Interviewer: The target is a DUF2969 domain-containing protein from Limosilactobacillus: MSKKDKKVEVSVKDIERHNQPVQQIFIGDRLIGEVVTDNERFKAMLISNQSEFYVRSQEEGLEIVLQQYHLHQH

The starting binder is a nanobody: QLQLVESGGGLVQAGGSLRLSCTASGFSLYMGWFRQGPGKEREFVASIRYSGSTTYYADSVKGRFTISRDNAKNTLYLQMNSLKSEDTAVYYCATSNYYRGDFRKVGDYDYWGKGTRVTVSS

Folding the sequences together gives this model.
């Protein structure tokens, strides 16, 4: 397969779980992580290994999820 | 289909300032400004990541232009100070939702606005 033609688009879906806002982060159709509000902080979570990262904003959480996903995919 | 609408262009004297805006119709991971002057190819001006903490500038505008974004409004801004006649161009807003480490090339962007004209008179 030619790797130069691969396009995997990032998208987000905002949902509510147990009355908490959750931003789901997708690459293609694959859920790769979530950012949830944790009191005055945000928590970014990877689906693949359930790692957690506390961040200062939802935007920072999204970027950490993408960064960690990319590092583990080679 | 993601839509991008630029505004804020106009005629300004050299040394003056303008602020450009670009409103996107939906989620935009990376956003950037490009420009095309008379008889020239479209060139990179500035880009910004989703969080706003990482920005890139062309050498020709660094220190004079500031890119920013407001994700609640899906809006991208370009504050242009100390304008020069060389800054005369049509300015384009562009976005991409593909993860990469560098978004400074025309080919890195998938969605484009129609542009807003900036004319800097001497």
């Amino acid at each position: 397969m030619s790797k130069k033609d691969k396009k995997v688009e990032v998208s987000v879906k905002d949902i509510e779980r147990h009355n908490q806002p959750v931003q789901q982060i997708f690459i293609g159709d694959r859920l790769i992580g979530e950012v949830v509000t944790d009191n005055e902080r945000f928590k970014a979570m990877l689906i693949s290994n359930q790692s957690e990262f506390y961040v200062r904003s939802q935007e920072e959480g999204l970027e950490i999820v993408l960064q960690q996903y990319h590092l583990h995919q080679h | 289909q993601l839509q991008l609408v630029e505004s804020g262009g106009g005629l300004v004297q050299a040394g003056g300032s303008l602020r450009l805006s670009c409103t996107a119709s939906g989620f935009s991971l990376y956003m950037g400004w490009f420009r095309q002057g008379p008889g020239k190819e479209r060139e990179f001006v500035a880009s910004i990541r989703y969080s706003g903490s990482t920005t890139y500038y062309a050498d020709s505008v660094k220190g004079r232009f500031t890119i920013s974004r407001d994700n609640a409004k899906n809006t991208l801004y370009l504050q242009m100070n100390s304008l020069k006649s060389e800054d005369t161009a049509v300015y384009y807003c562009a976005t991409s939702n593909y993860y990469r480490g560098d978004f400074r090339k025309v080919g890195d962007y998938d969605y484009w606005g129609k542009g807003t004209r900036v004319t800097v008179s001497s």

Where do they meet?

Designer: The site joins a target strand, around Val10, Ser11 and Val12, to a helical face running from Gln58 to His70. That face offers hydrophobic Leu62 and Leu66 alongside acidic Glu59, Glu60 and Glu63. Numbering is sequential along each chain, with no antibody scheme. All structures and binding outcomes here are computed predictions, not measurements.

Interviewer: The binder's Phe27 rests against the target's Val10, Ser11, Val12 and Leu62. What's F27W likely to do to binding?

Designer: Diminish it, by the prediction, so the starting design remains the reference, our best so far. The variant has no reliable placement on the target. Tryptophan's larger ring may fit poorly between strand and helix.

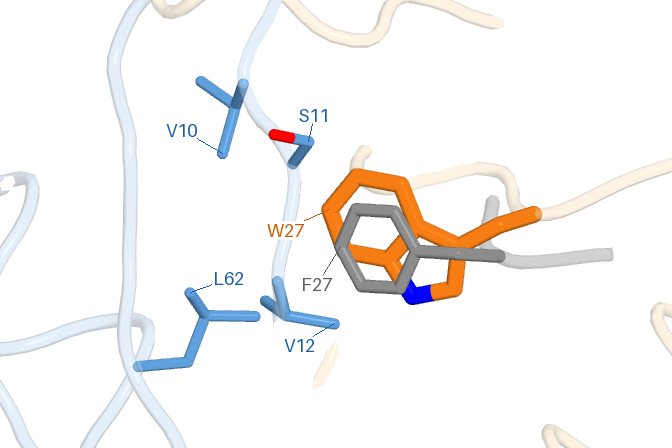
F27W beside target Val10, Ser11, Val12 and Leu62, with the old side chain gray, the new one orange and target residues blue. The close-ups each come from a single predicted structure, whose polar contacts are dashed; the text follows the consensus of the predictions, so the two can differ.

Interviewer: The binder's Ser53 only grazes target Glu63. Hypothetically, would S53R make binding worse or better?

Designer: Neither, as modelled, and the swap isn't kept. Arginine forms a salt bridge with target Glu60 but also sits near the target's positive Arg56, so attraction and repulsion may cancel.

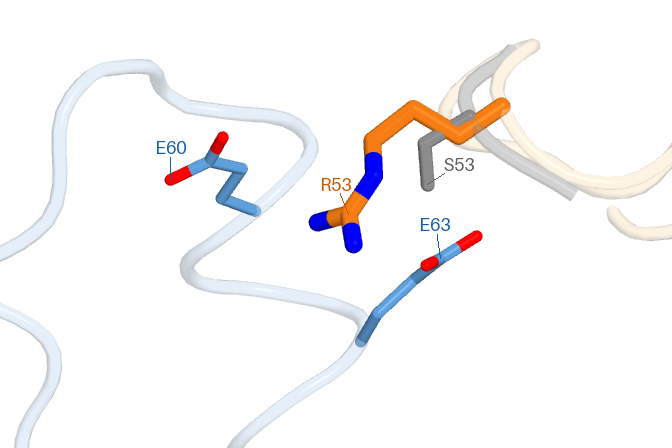
S53R with target Glu60 and Glu63.

Interviewer: The binder's Leu29 touches target Val10 and Leu66. Does L29M weaken or strengthen the association?

Designer: It's predicted to weaken it. The bound arrangement becomes uncertain, and perhaps flexible methionine fills this hydrophobic spot less snugly than branched leucine.

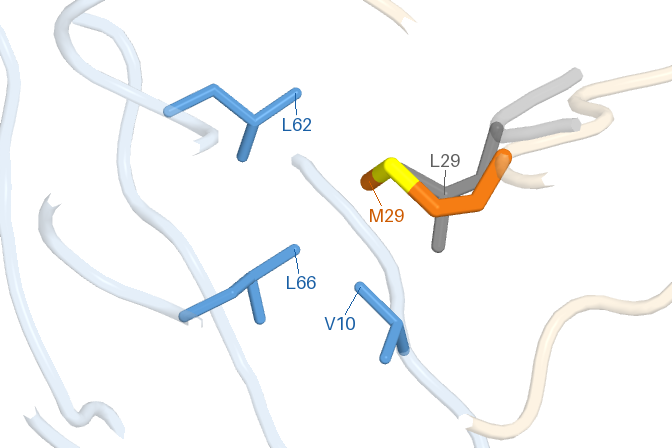
L29M with target Val10, Leu62 and Leu66.

Interviewer: Back to the binder's Phe27, lying across the target's strand and Leu62. What's F27L likely to do?

Designer: Greatly diminish predicted binding. No dependable pose emerges. In this design, the smaller side chain may cover too little surface to hold the binder in place.

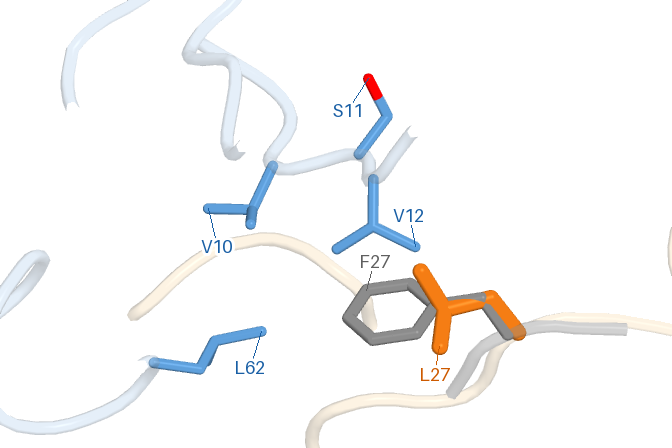
F27L laid onto the reference pose, with target Val10, Ser11, Val12 and Leu62.

Interviewer: The binder's Arg49 hardly reaches target Glu63. Would R49M make it a worse or better binder?

Designer: Worse, the prediction says, with no settled placement. Removing a positive charge near an acidic surface could matter, as could adding a hydrophobic group, but so faint a contact doesn't explain the result.

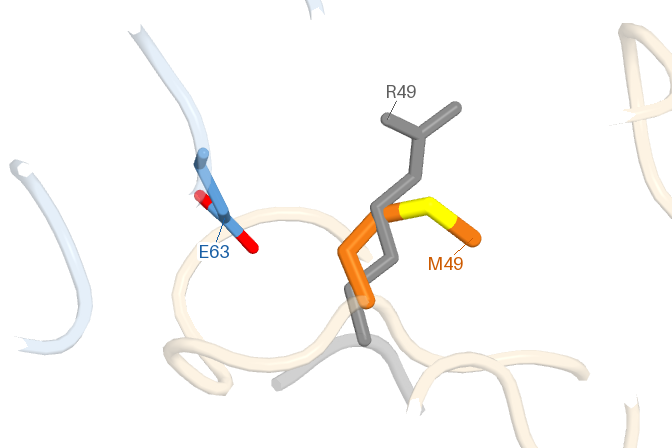
R49M with target Glu63.

Interviewer: The binder's Tyr99 leans on target Leu66 and His70. Does Y99F weaken or strengthen the association?

Designer: It weakens the modelled association and leaves the pose in doubt. Only the hydroxyl is removed, which suggests the ring's polar tip matters, though no specific hydrogen bond accounts for that.

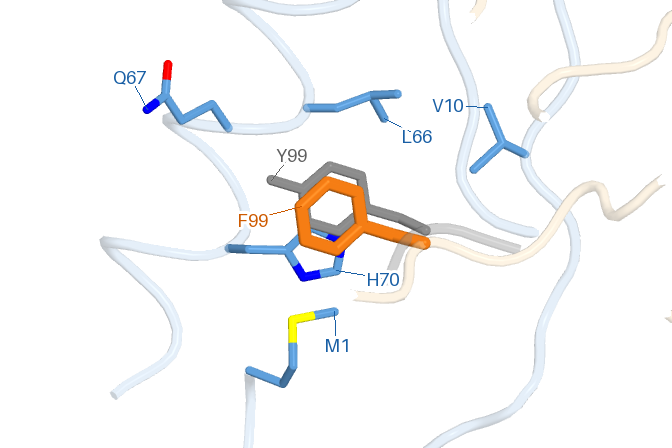
Y99F with target Met1, Val10, Leu66, Gln67 and His70.

Interviewer: What's L29F likely to do, where the binder's leucine meets target Val10 and Leu66?

Designer: It's expected to diminish binding. There are no trustworthy new contacts to inspect, but a broad, rigid ring may crowd a space that suits leucine.

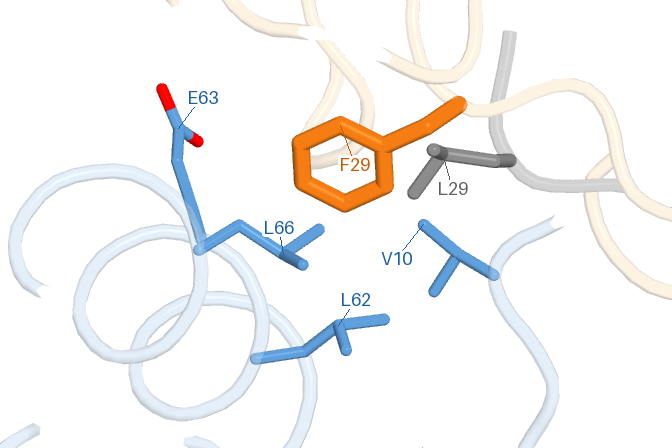
L29F with target Val10, Leu62, Glu63 and Leu66.

Interviewer: The binder's Tyr50 lies against target Glu59 and Leu62, and its backbone hydrogen-bonds to target Glu63. Would Y50K make binding worse or better?

Designer: Worse, as computed, and the binder finds no convincing position. Lysine complements the nearby acids in charge, but probably can't replace the ring's packing against the helix.

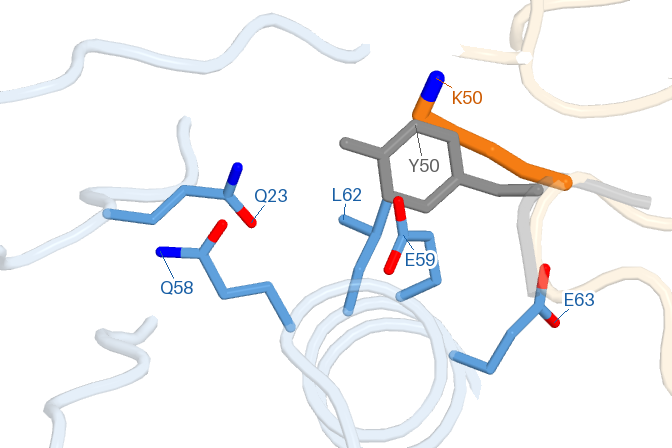
Y50K with target Gln23, Gln58, Glu59, Leu62 and Glu63.

Interviewer: The binder's Tyr98 contacts target Lys7, Val8 and Glu9. Does Y98D weaken or strengthen the association?

Designer: Neither, in the prediction, so the reference stands. Aspartate still touches target Val8, and the binder's Arg100 joins it there, while binder Tyr50 and Ser51 lose some hydrogen bonding to target Glu63. The ring at this position seems dispensable.

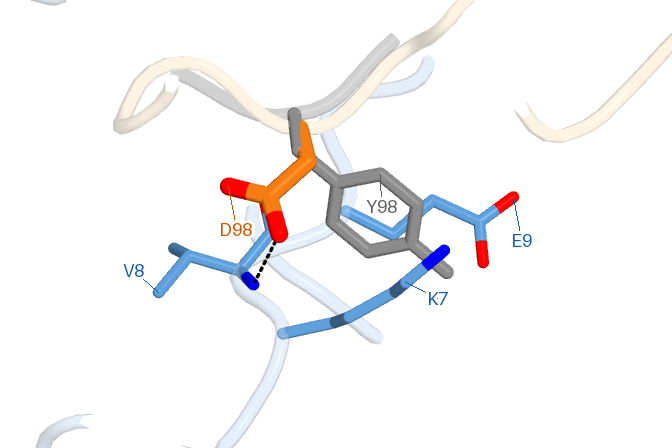
Y98D with target Lys7, Val8 and Glu9.

Interviewer: The binder's Ser51 nestles against target Glu59 and Glu63, hydrogen-bonding to the latter through both backbone and side chain. What's S51E likely to do?

Designer: Sharply diminish predicted binding, leaving no credible pose. The likely trouble is a longer, negative side chain pushed among the target's glutamates.

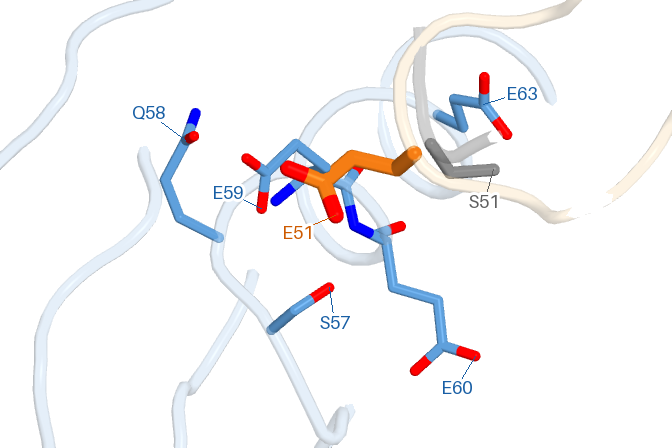
S51E laid onto the reference pose, with target Ser57, Gln58, Glu59, Glu60 and Glu63.

Interviewer: L29V shortens the binder's side chain facing target Val10 and Leu66. Would binding be worse or better?

Designer: Worse, as modelled, with the placement unresolved. Valine may not reach far enough. Taken with methionine and phenylalanine, it suggests that leucine's shape matters beyond its hydrophobicity.

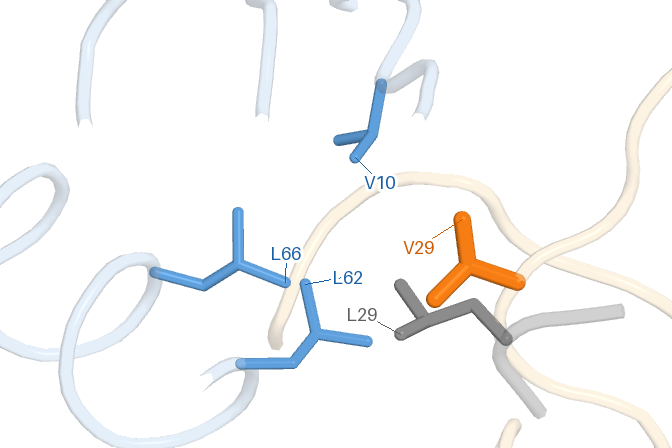
L29V with target Val10, Leu62 and Leu66.

Interviewer: F27E replaces the binder's ring on target Val10, Ser11, Val12 and Leu62. Does it weaken or strengthen the association?

Designer: It's predicted to weaken it severely. No clear binding mode remains, plausibly because burying a charge against this largely hydrophobic patch is costly.

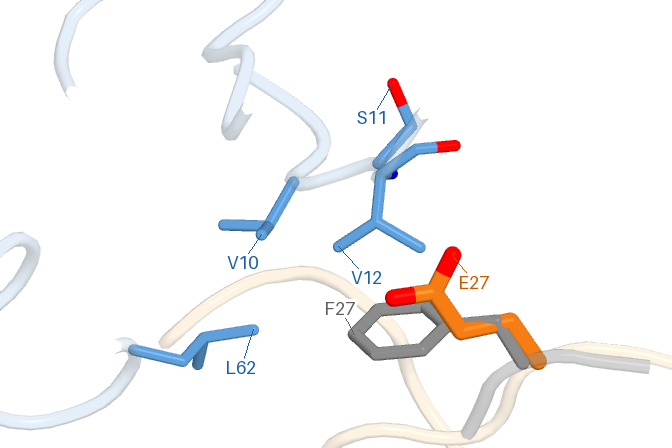
F27E laid onto the reference pose, with target Val10, Ser11, Val12 and Leu62.

Interviewer: The binder's Gly101 makes no consistent contact with the target. What's G101E likely to do?

Designer: Enhance binding, by the prediction, and this variant becomes the reference. Glutamate makes no lasting target contact either, so its contacts don't explain the gain. Replacing flexible glycine might steady the binder's loop, but that is conjecture.

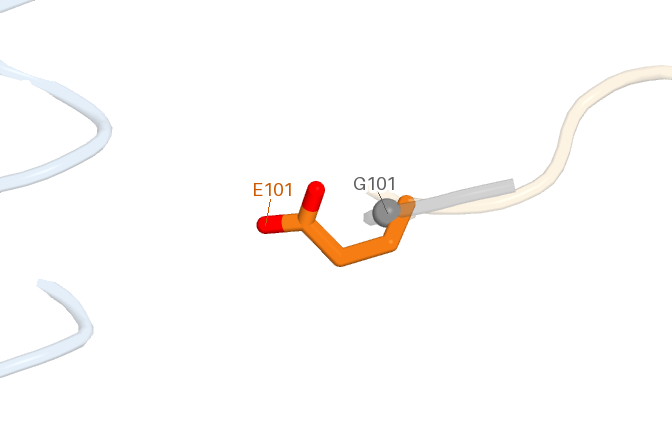
G101E, with no target residue close enough to be drawn.

Interviewer: In that reference, the binder's Asn97 touches and hydrogen-bonds to target Glu9, and pairs backbone to backbone with target Val10. Would N97F make binding worse or better?

Designer: Worse, as computed, and the pose becomes unreliable. Phenylalanine can't make the side-chain hydrogen bond, and its bulk may disturb the backbone pairing.

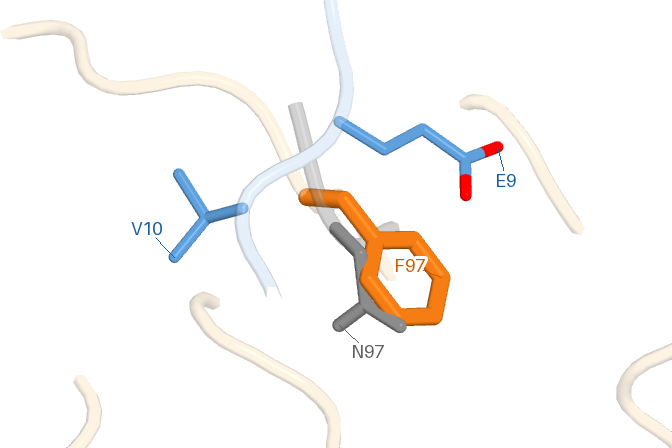
N97F with target Glu9 and Val10.

Interviewer: The binder's Phe27 still covers target Val10, Ser11, Val12 and Leu62. With G101E present, does F27L weaken or strengthen the association?

Designer: Neither, in this prediction, so phenylalanine stays. Leucine holds target Val10 and Ser11 but lets go of Val12 and Leu62. Meanwhile, binder Tyr99 reaches target Gln67, and binder Tyr111 hydrogen-bonds to target Glu9. Since the same swap fares far worse without G101E, that glutamate may make the interface more forgiving.

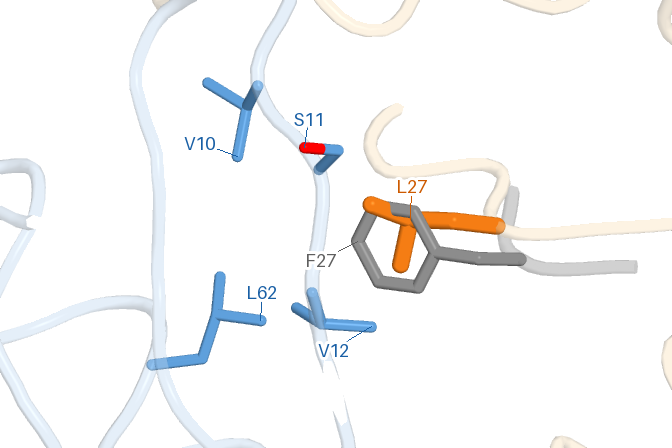
F27L with target Val10, Ser11, Val12 and Leu62.

Interviewer: What's S51N likely to do, given that the binder's serine touches target Glu59 and hydrogen-bonds to target Glu63?

Designer: It's expected to diminish binding. Asparagine stays against target Glu59 but loses Glu63, and binder Tyr50 loses its backbone bond to that residue too. Together with S51E, this suggests there is little room for more than serine.

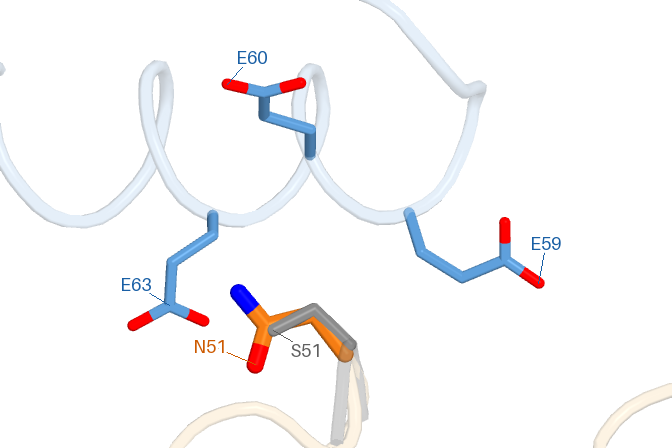
S51N with target Glu59, Glu60 and Glu63.

Interviewer: In the current reference, the binder's Arg49 rests on target Glu63 and forms a salt bridge with it. Would R49N make binding worse or better?

Designer: Better, as modelled, so it joins G101E in the reference. Asparagine only brushes target Glu63. Binder Tyr50 also loses a hydrogen bond to target Gln58, and binder Ser51 its side-chain bond to target Glu63. Those losses don't explain a gain. A compact polar residue may suit this spot, though the comparison with methionine is imperfect because that variant lacks G101E.

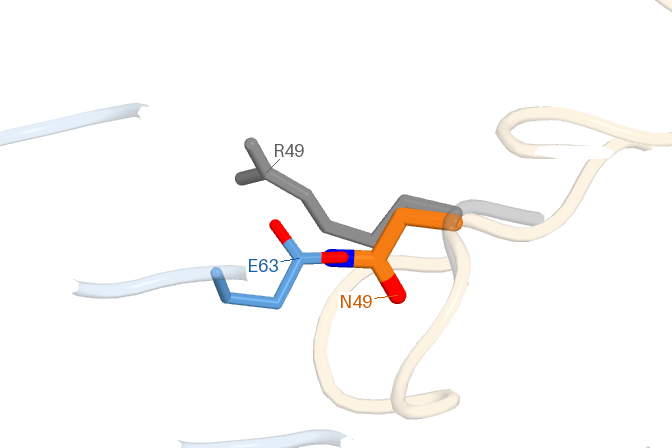
R49N with target Glu63.

Interviewer: The binder's Tyr98 still spans target Lys7, Val8 and Glu9. Does Y98V weaken or strengthen the association?

Designer: It's predicted to strengthen it greatly, and the swap is kept. Valine touches only target Val8. Binder Tyr50 regains its hydrogen bond to target Gln58, and binder Tyr111 bonds to target Glu9, although the binder's similarly charged Asp110 also comes near that glutamate. Valine favors an extended backbone, which may support the neighboring pairing with the target strand. Aspartate lacks that preference, which could be why it brings no gain.

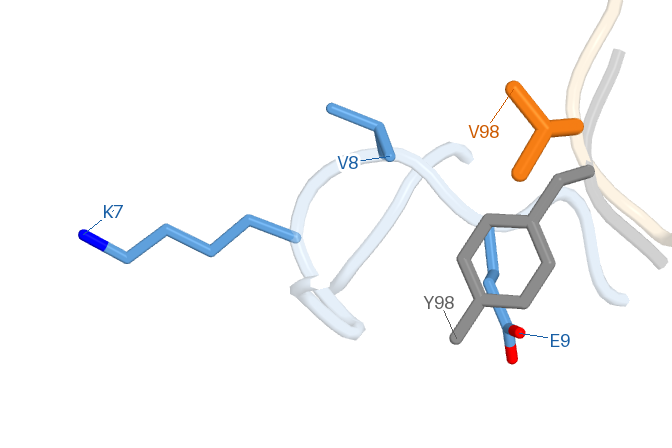
Y98V with target Lys7, Val8 and Glu9.

Interviewer: Which design comes out best overall?

Designer: R49N+Y98V+G101E, which has a confidently modelled interface and is predicted to bind far better than the start. Its sequence is: QLQLVESGGGLVQAGGSLRLSCTASGFSLYMGWFRQGPGKEREFVASINYSGSTTYYADSVKGRFTISRDNAKNTLYLQMNSLKSEDTAVYYCATSNVYREDFRKVGDYDYWGKGTRVTVSS

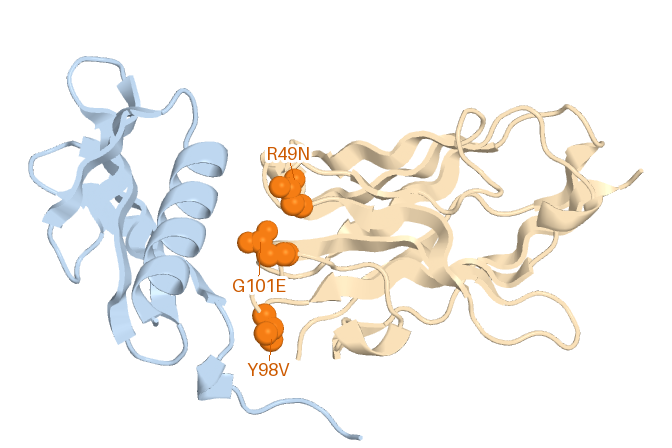
The whole final complex, with the target pale blue, the binder pale orange and the side chains of R49N+Y98V+G101E as orange spheres.

Interviewer: So what does this target want from a binder?

Designer: The predictions favor well-fitted hydrophobic side chains over the target's Val10, Val12, Leu62 and Leu66. On the binder, that means leucine at 29 and phenylalanine at 27, where leucine is tolerated only alongside G101E. Along the target helix, they favor binder tyrosines at 50 and 99, and a small serine at 51 whose backbone can bond to target Glu63.

At the target strand, they favor binder Asn97 pairing with target Val10, followed by compact, branched valine at 98. They also prefer asparagine at binder position 49 and glutamate at 101, for reasons direct contacts don't reveal.

They argue against charge or extra bulk at binder position 27, reshaping Leu29, enlarging Ser51, especially with an acid, putting phenylalanine at 97 and removing Tyr99's hydroxyl. Nor do they reward simply adding positive charge opposite the acidic helix, where fit appears to count for more.